Student: The target is a MarR family transcriptional regulator from Pseudomonadota: MDQFQQNSAGYLANHMARLFAAGLARRIQPLGLAPAQFMVLLELWHDDGRTQADLTAALDVEQATMANTLKRMERDGLIRREPSEEDRRARLIHLTDRARALEARAKAAAEMQNAQALAGLEEAERTAFTGLMRRVIANMQRG

The starting antibody Fv is: VH: QITLKESGPTLVKPTQTLTLTCTFSGFNMKKDGVFISWIRQPPGKALEWLALIFPFGETLNNPSLKSRLTVTKDTSKNQVVLTMTNMDPVDTATYYCARTTQGLTIDYWGQGTLVTVSS VL: DIQMTQSPSSLSTSVGDRVTITCRASQGVEKFVAWYQQKPGKAPKLLIYEASNLQSGVASRFSGSGSGTDFTFTISSLQPEDVATYFCQQDWVTHWTFGQGTKLEIK

Predicted complex (target, then binder):
Amino acid sequence: MDQFQQNSAGYLANHMARLFAAGLARRIQPLGLAPAQFMVLLELWHDDGRTQADLTAALDVEQATMANTLKRMERDGLIRREPSEEDRRARLIHLTDRARALEARAKAAAEMQNAQALAGLEEAERTAFTGLMRRVIANMQRG
Amino acid sequence: QITLKESGPTLVKPTQTLTLTCTFSGFNMKKDGVFISWIRQPPGKALEWLALIFPFGETLNNPSLKSRLTVTKDTSKNQVVLTMTNMDPVDTATYYCARTTQGLTIDYWGQGTLVTVSS
Amino acid sequence: DIQMTQSPSSLSTSVGDRVTITCRASQGVEKFVAWYQQKPGKAPKLLIYEASNLQSGVASRFSGSGSGTDFTFTISSLQPEDVATYFCQQDWVTHWTFGQGTKLEIK
Repeated sequence: MDQFQQNSAGYLANHMARLFAAGLARRIQPLGLAPAQFMVLLELWHDDGRTQADLTAALDVEQATMANTLKRMERDGLIRREPSEEDRRARLIHLTDRARALEARAKAAAEMQNAQALAGLEEAERTAFTGLMRRVIANMQRG
Repeated sequence: QITLKESGPTLVKPTQTLTLTCTFSGFNMKKDGVFISWIRQPPGKALEWLALIFPFGETLNNPSLKSRLTVTKDTSKNQVVLTMTNMDPVDTATYYCARTTQGLTIDYWGQGTLVTVSS
Repeated sequence: DIQMTQSPSSLSTSVGDRVTITCRASQGVEKFVAWYQQKPGKAPKLLIYEASNLQSGVASRFSGSGSGTDFTFTISSLQPEDVATYFCQQDWVTHWTFGQGTKLEIK
């Protein structure tokens, strides 16, 4: 590995992101889920009944990418769209029973991925690592 | 030897907040990849799952109890803490903490602590 | 919300008898059912997980079967120490739910 690559936070973060994503994909594939769908499910398991605009903003993705992911999720029986009781022109995205059934197992798969990735790190190191990542994400989202 | 023990108040008044601590030994949540659940059993009634906490702090709460539940962990002390707000006499139960495997099986239970909610 | 309905609610039988308890889920839970034994004043003890797997350290007279909505728990030859309440539980759908229990007594 080149000296630049070993000392570049951006290069290391991108490499780590690819490895995390690949490990997650392998663990959730038996549940019929892709990583992009899992990220949307995480938002909806936390707070169901969101608009596409809400999800796009929460996940920092392009609107076209979100639209394609949601279309696939609807086709796969993970979500449904319903008019809002408060504003019938607004379409809210809701989890189906199938998607609700997957929450615990999908989150357990993600926890196993994190446990493998952080194996050998002491508790203080794990806390520092996640704290630093959150600070970096906040710096990049500033504005 | 795997053990879990619940500690906290045994009598709580209606509207008060219950705080229970689960102290465990014989395993490590992160190293062993195991979780902690909270479960309760009202006298003479079925067990009711309350919450699950993952090794890295993510939680799953019973939606029928919604925002009343908070579960946190203090890994430096091998402790998990349940906080339950706005207690009511119907919340009178024996409260258990329990170890939960990656397959979501509850394999070791604490002895339980009876919490009575009354004036 | 998935209801777990056990049958019978209570059972009185003799040492050495075969005991069968059933559990029906209101929706399909695949194989994700566990069975627990609870003696008076004690915490539950896991016996069977994923419908049919015997937990380590549990006597071989205990067994389980089923998938989907219908599950069966069996004690092949009842022993005096098996007097307890038995519960099924689904862990497939979040809002894990327990059956109401079956109280087992010896005549």

Tutor: Every structure and outcome here is a computed prediction, with no experiment to confirm it.

Student: Numbering sequentially along the binder's heavy (HC) and light (LC) chains, what do HC F35G and HC F56I do?

Tutor: Predicted affinity decreases, so the start remains the working design. HC F35 rests on target A108 and E111, and HC F56 on target E111 and L118. The variant has no reliable pose to inspect, but removing both rings probably strips packing from around target E111.

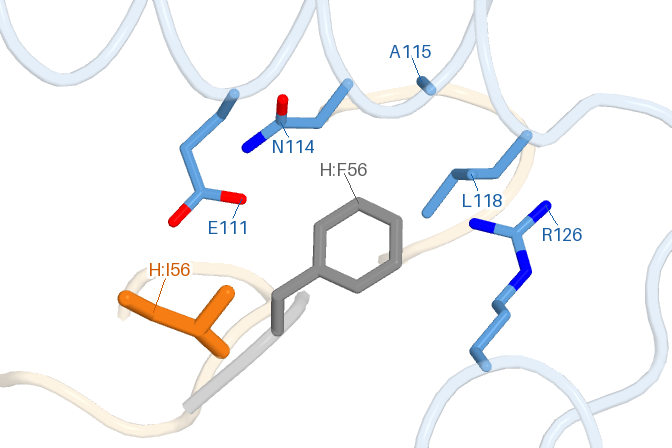
HC F56I, with the old side chain gray, the new one orange, and target E111, N114, A115, L118 and R126 blue. These views use one predicted model apiece and draw its polar contacts as dashes; the discussion ignores those that don't recur across predictions.

Student: What about HC E58F?

Tutor: It lowers predicted affinity and is dropped. The glutamate lies against target K107 and forms a salt bridge with it. Phenylalanine cannot pair with that charge, a likely cause, although the new complex is too uncertain to read.

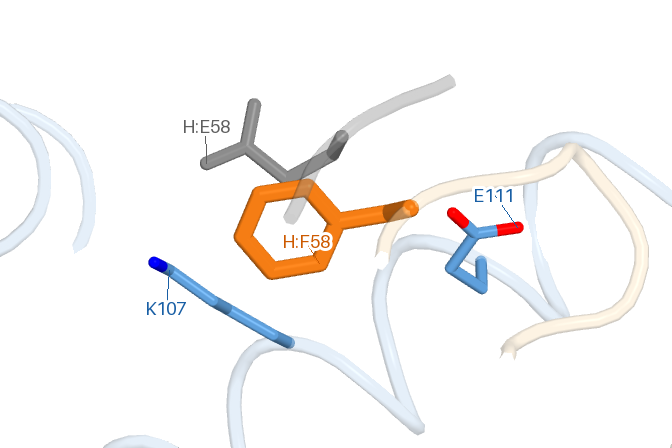
HC E58F beside target K107 and E111.

Student: And HC F54W with HC L60I?

Tutor: Predicted affinity falls, and neither is kept. HC F54 sits against target K107, A108 and E111, while HC L60 covers target E103 and A104. A larger ring or an earlier branch may fit this helix poorly, but there is no dependable pose, and the two effects cannot be separated.

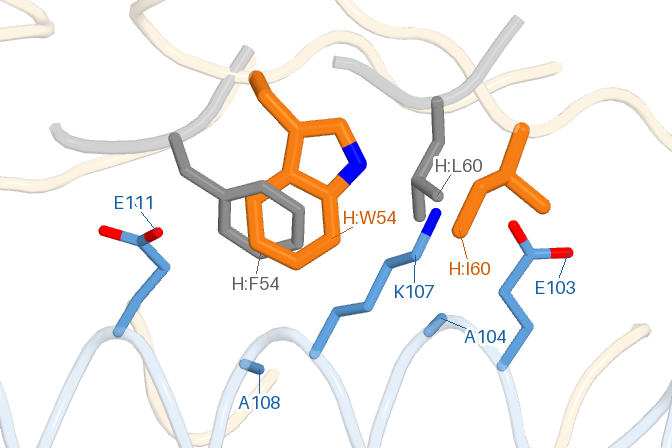
HC F54W and HC L60I with target E103, A104, K107, A108 and E111.

Student: How does LC V93L fare?

Tutor: Predicted affinity is about the same, so valine stays. Either side chain touches target A101. Elsewhere, HC K30 loses contact with target R126 and HC P55 with target E111, while HC E58 approaches the like charge of E111, all with little net effect.

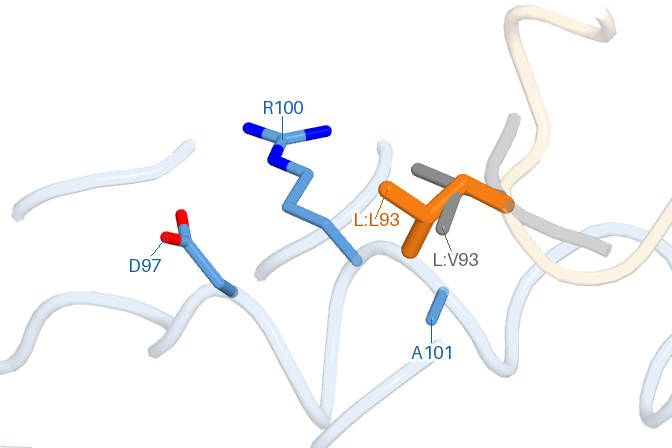
LC V93L near target D97, R100 and A101.

Student: What happens with HC K30I and LC W92Y?

Tutor: Predicted affinity increases greatly, and this becomes the working design. HC K30 touches target E123 and R126, forming a salt bridge with E123; isoleucine trades these for nonpolar contact with target A115. At LC 92, tryptophan leans on target R105, whereas tyrosine meets target A101. HC F35 also reaches target M112, and HC G103 gains a backbone hydrogen bond to target R105. The loops may sit better along the helix, though neither mutation can take the credit alone.

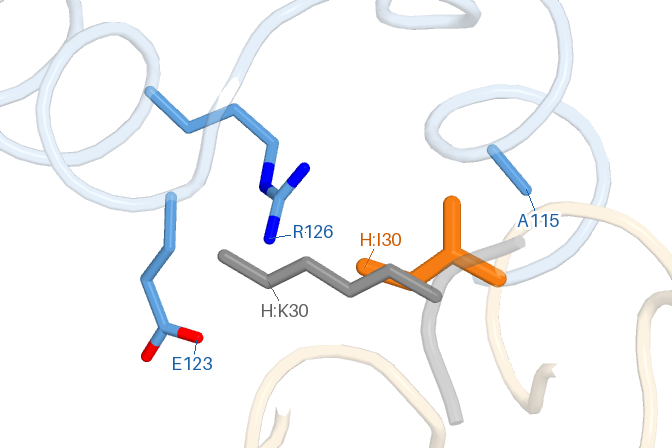
HC K30I with target A115, E123 and R126.

Student: What comes of HC Q102Y, HC G103P and LC Y92R?

Tutor: They decrease predicted affinity and are set aside. Tyrosine extends the contact at HC 102 from target M112 to A108 and A109 too, and LC T94 gains a hydrogen bond to the backbone of target A104. However, proline touches target R105 without glycine's hydrogen bond, and HC F35 loses target M112. At LC 92, arginine gives up steady packing on target A101, only grazing A101, L102 and R105. These losses plausibly outweigh the gains.

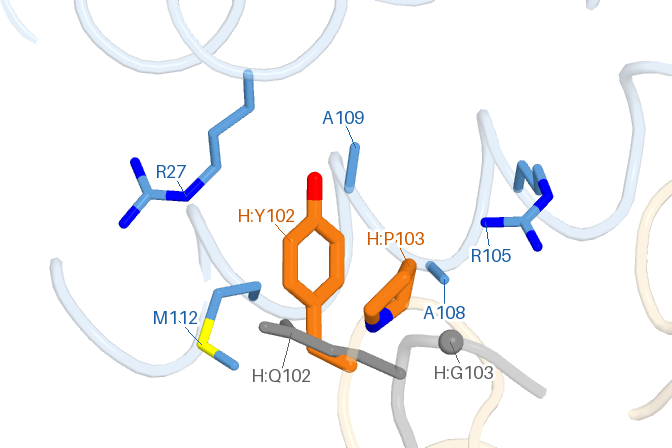
HC Q102Y and HC G103P with target R27, R105, A108, A109 and M112.

Student: What does LC F32Y do?

Tutor: Predicted affinity hardly moves, and the working design stands. Both rings lie against target R105, and the hydroxyl adds no evident bond. HC F56 loses contact with target R126 at little apparent cost.

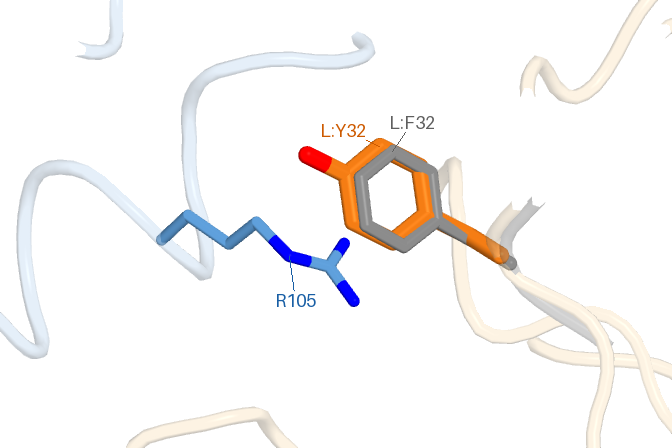
LC F32Y beside target R105.

Student: How about HC F54G with LC Y92F?

Tutor: Predicted affinity decreases sharply, so both are discarded. HC F54 covers target K107, A108 and E111, and LC Y92 touches target A101, but the variant cannot be placed reliably. Deleting a whole ring seems a likelier cause than removing a hydroxyl, though the pair does not establish that.

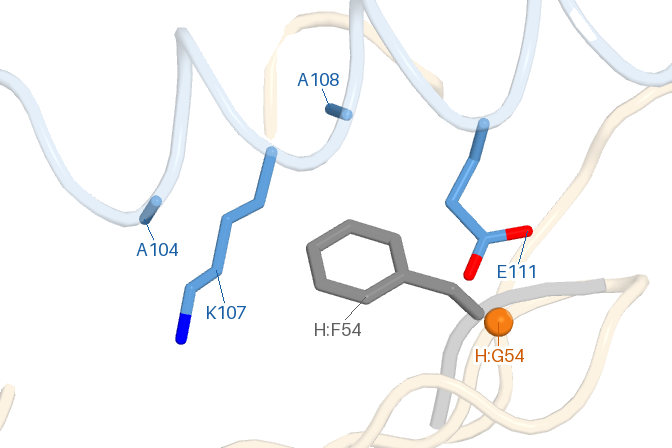
HC F54G with target A104, K107, A108 and E111.

Student: And HC G103Q, LC F32L and LC V93I together?

Tutor: They leave predicted affinity essentially level and are not carried forward. Glutamine preserves glycine's backbone hydrogen bond to target R105, leucine replaces the ring against that arginine, and isoleucine meets target A101 as valine does. These positions seem tolerant when their contacts survive.

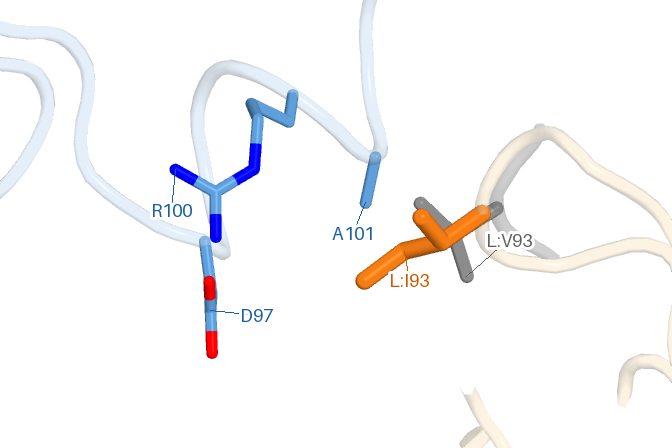
LC V93I near target D97, R100 and A101.

Student: What follows from HC K31T, HC G33F and HC P55F?

Tutor: Predicted affinity increases, and all three enter the working design. Neither residue at HC 31 contacts the target steadily. HC G33 only brushes target M112, while phenylalanine settles on M112 and A115. HC F55 keeps proline's contacts with target E111 and M112, adding A115 and a backbone hydrogen bond to E111. LC V93 gains target R100, while HC F35 loses target M112 and HC F56 loses target L118. Covering the nonpolar methionine and alanine patch probably helps, though individual contributions are unresolved.

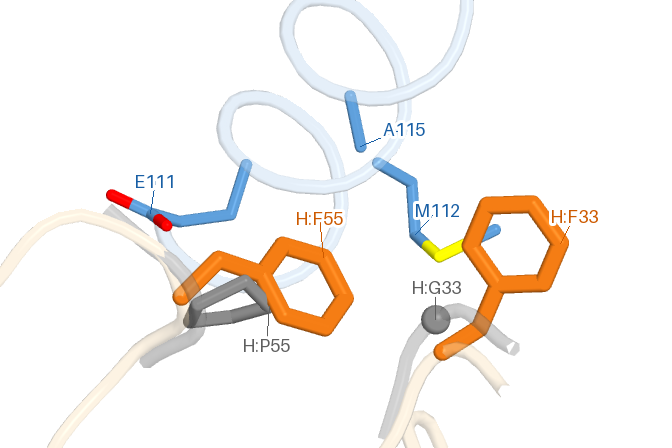
HC P55F and HC G33F with target E111, M112 and A115.

Student: What does LC F32Y do in this background?

Tutor: Once again predicted affinity is practically unchanged, so phenylalanine stays. Either ring rests on target R105, suggesting that the hydroxyl has little to offer here.

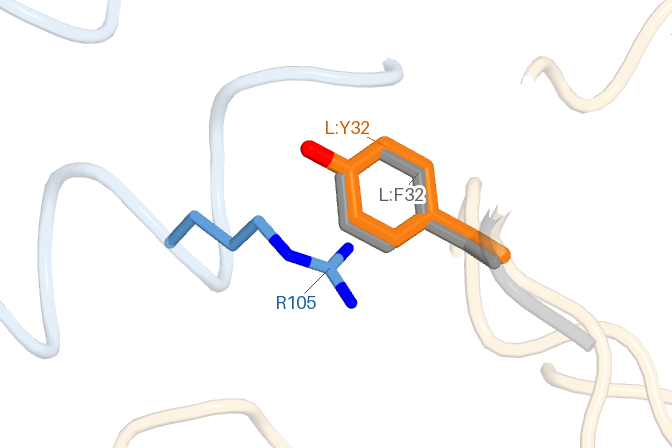
LC F32Y next to target R105.

Student: And LC F32Y combined with HC F55S and HC E58T?

Tutor: This variant has lower predicted affinity and is dropped. Serine retains the backbone hydrogen bond to target E111 but loses the ring's packing on E111, M112 and A115. Threonine scarcely reaches target E111; it removes the like-charge pairing there, but also the salt bridge and packing with target K107. LC Y32 still touches target R105 and is neutral alone, so the HC mutations are probably responsible.

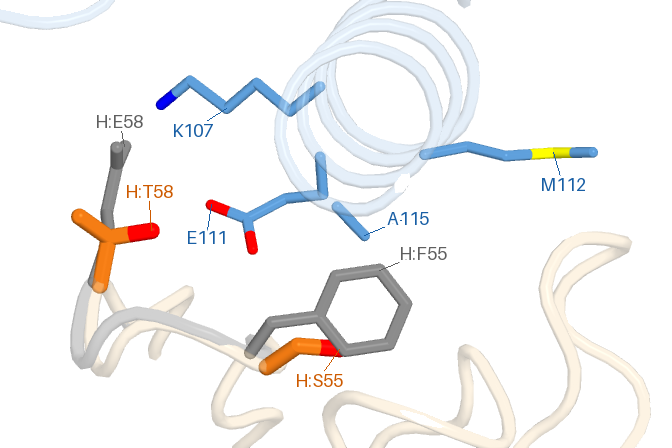
HC F55S and HC E58T with target K107, E111, M112 and A115.

Student: What about LC H95P?

Tutor: Predicted affinity increases, and proline joins the working design. Neither residue touches the target consistently, while LC V93 loses its packing on target R100 and LC W96 on target A104. The contacts do not explain the gain. Proline might steady the loop by restricting its backbone, but that is conjecture.

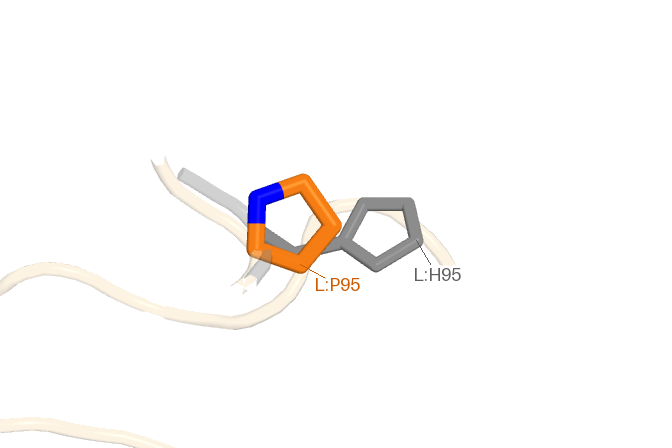
LC H95P, with no target residue close enough to be drawn.

Student: How do HC G103S and LC W96F fare?

Tutor: There is no appreciable change in predicted affinity, and neither is adopted. Serine maintains the backbone hydrogen bond to target R105. Phenylalanine rests on target A104, which tryptophan only skims, yet the closer contact brings no clear benefit.

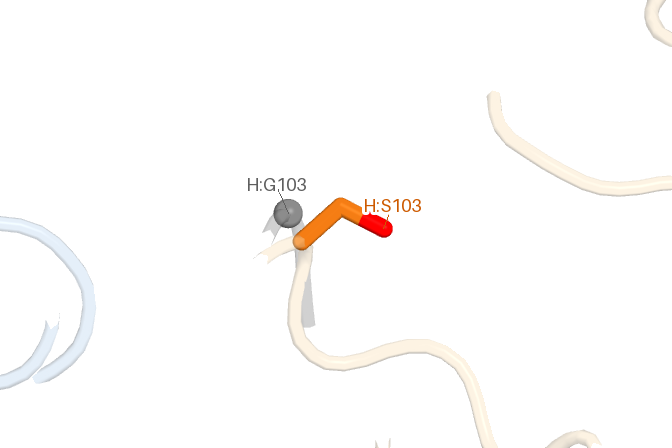
HC G103S, with no target residue near enough to be drawn.

Student: What happens with HC F56R and HC L104W?

Tutor: Predicted affinity decreases steeply, and the working design stays. HC F56 makes a backbone hydrogen bond to target E111 and lies against E111, N114, A115 and R126. HC L104 fits against target A104 and R105. No trustworthy pose emerges for the variant. Arginine might be repelled by target R126, or tryptophan might be too bulky for leucine's space.

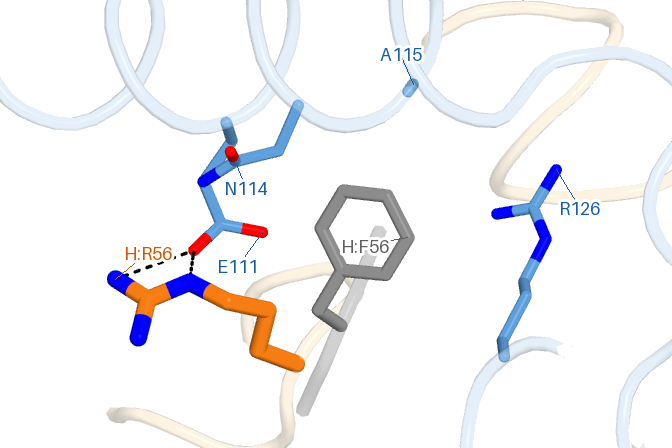
HC F56R with target E111, N114, A115 and R126.

Student: Which design ranks best overall?

Tutor: The one carrying HC K30I, K31T, G33F and P55F with LC W92Y and H95P. Its predicted affinity is far above the start's, and its interface is modelled with confidence: VH: QITLKESGPTLVKPTQTLTLTCTFSGFNMITDFVFISWIRQPPGKALEWLALIFFFGETLNNPSLKSRLTVTKDTSKNQVVLTMTNMDPVDTATYYCARTTQGLTIDYWGQGTLVTVSS VL: DIQMTQSPSSLSTSVGDRVTITCRASQGVEKFVAWYQQKPGKAPKLLIYEASNLQSGVASRFSGSGSGTDFTFTISSLQPEDVATYFCQQDYVTPWTFGQGTKLEIK

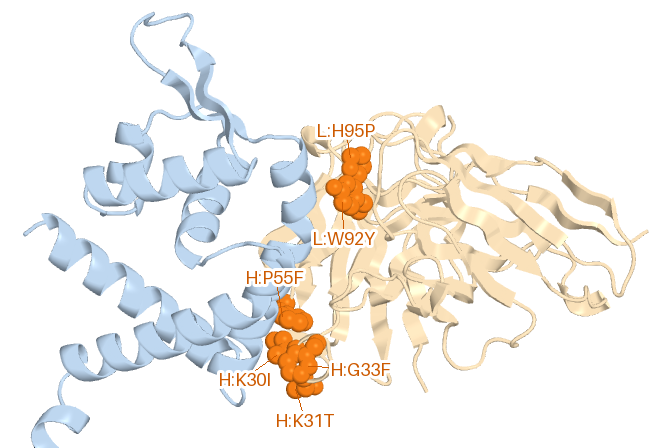
The final complex, with the target pale blue, the binder pale orange, and side chains that differ from the start as orange spheres.

Student: So what does this target want from a binder?

Tutor: The predictions favor nonpolar coverage of its helical face, with charges paired at particular spots. Phenylalanines at HC 33, 35, 54, 55 and 56 cover the stretch from target K107 to Q116, where the small A108 and A115 probably let rings approach closely. Leucines at HC 60 and 104 meet target A104, while LC Y92 and an aliphatic residue at LC 93 cover target A101.

Acidic HC E58 and LC D91 pair with target K107 and R105, respectively. HC 103 adds a backbone hydrogen bond to R105, which glycine, serine and glutamine all support. Proline is favored at LC 95 despite making no steady contact, and LC 32 appears to accept a ring or leucine.

The predictions disfavor replacing HC E58 with the uncharged residues tried. They also caution against stripping rings from HC 35, 54, 55 or 56, putting tryptophan at HC 54 or 104, proline at HC 103, or arginine at HC 56 or LC 92. Those cautions come from combined mutations, so each is less certain on its own.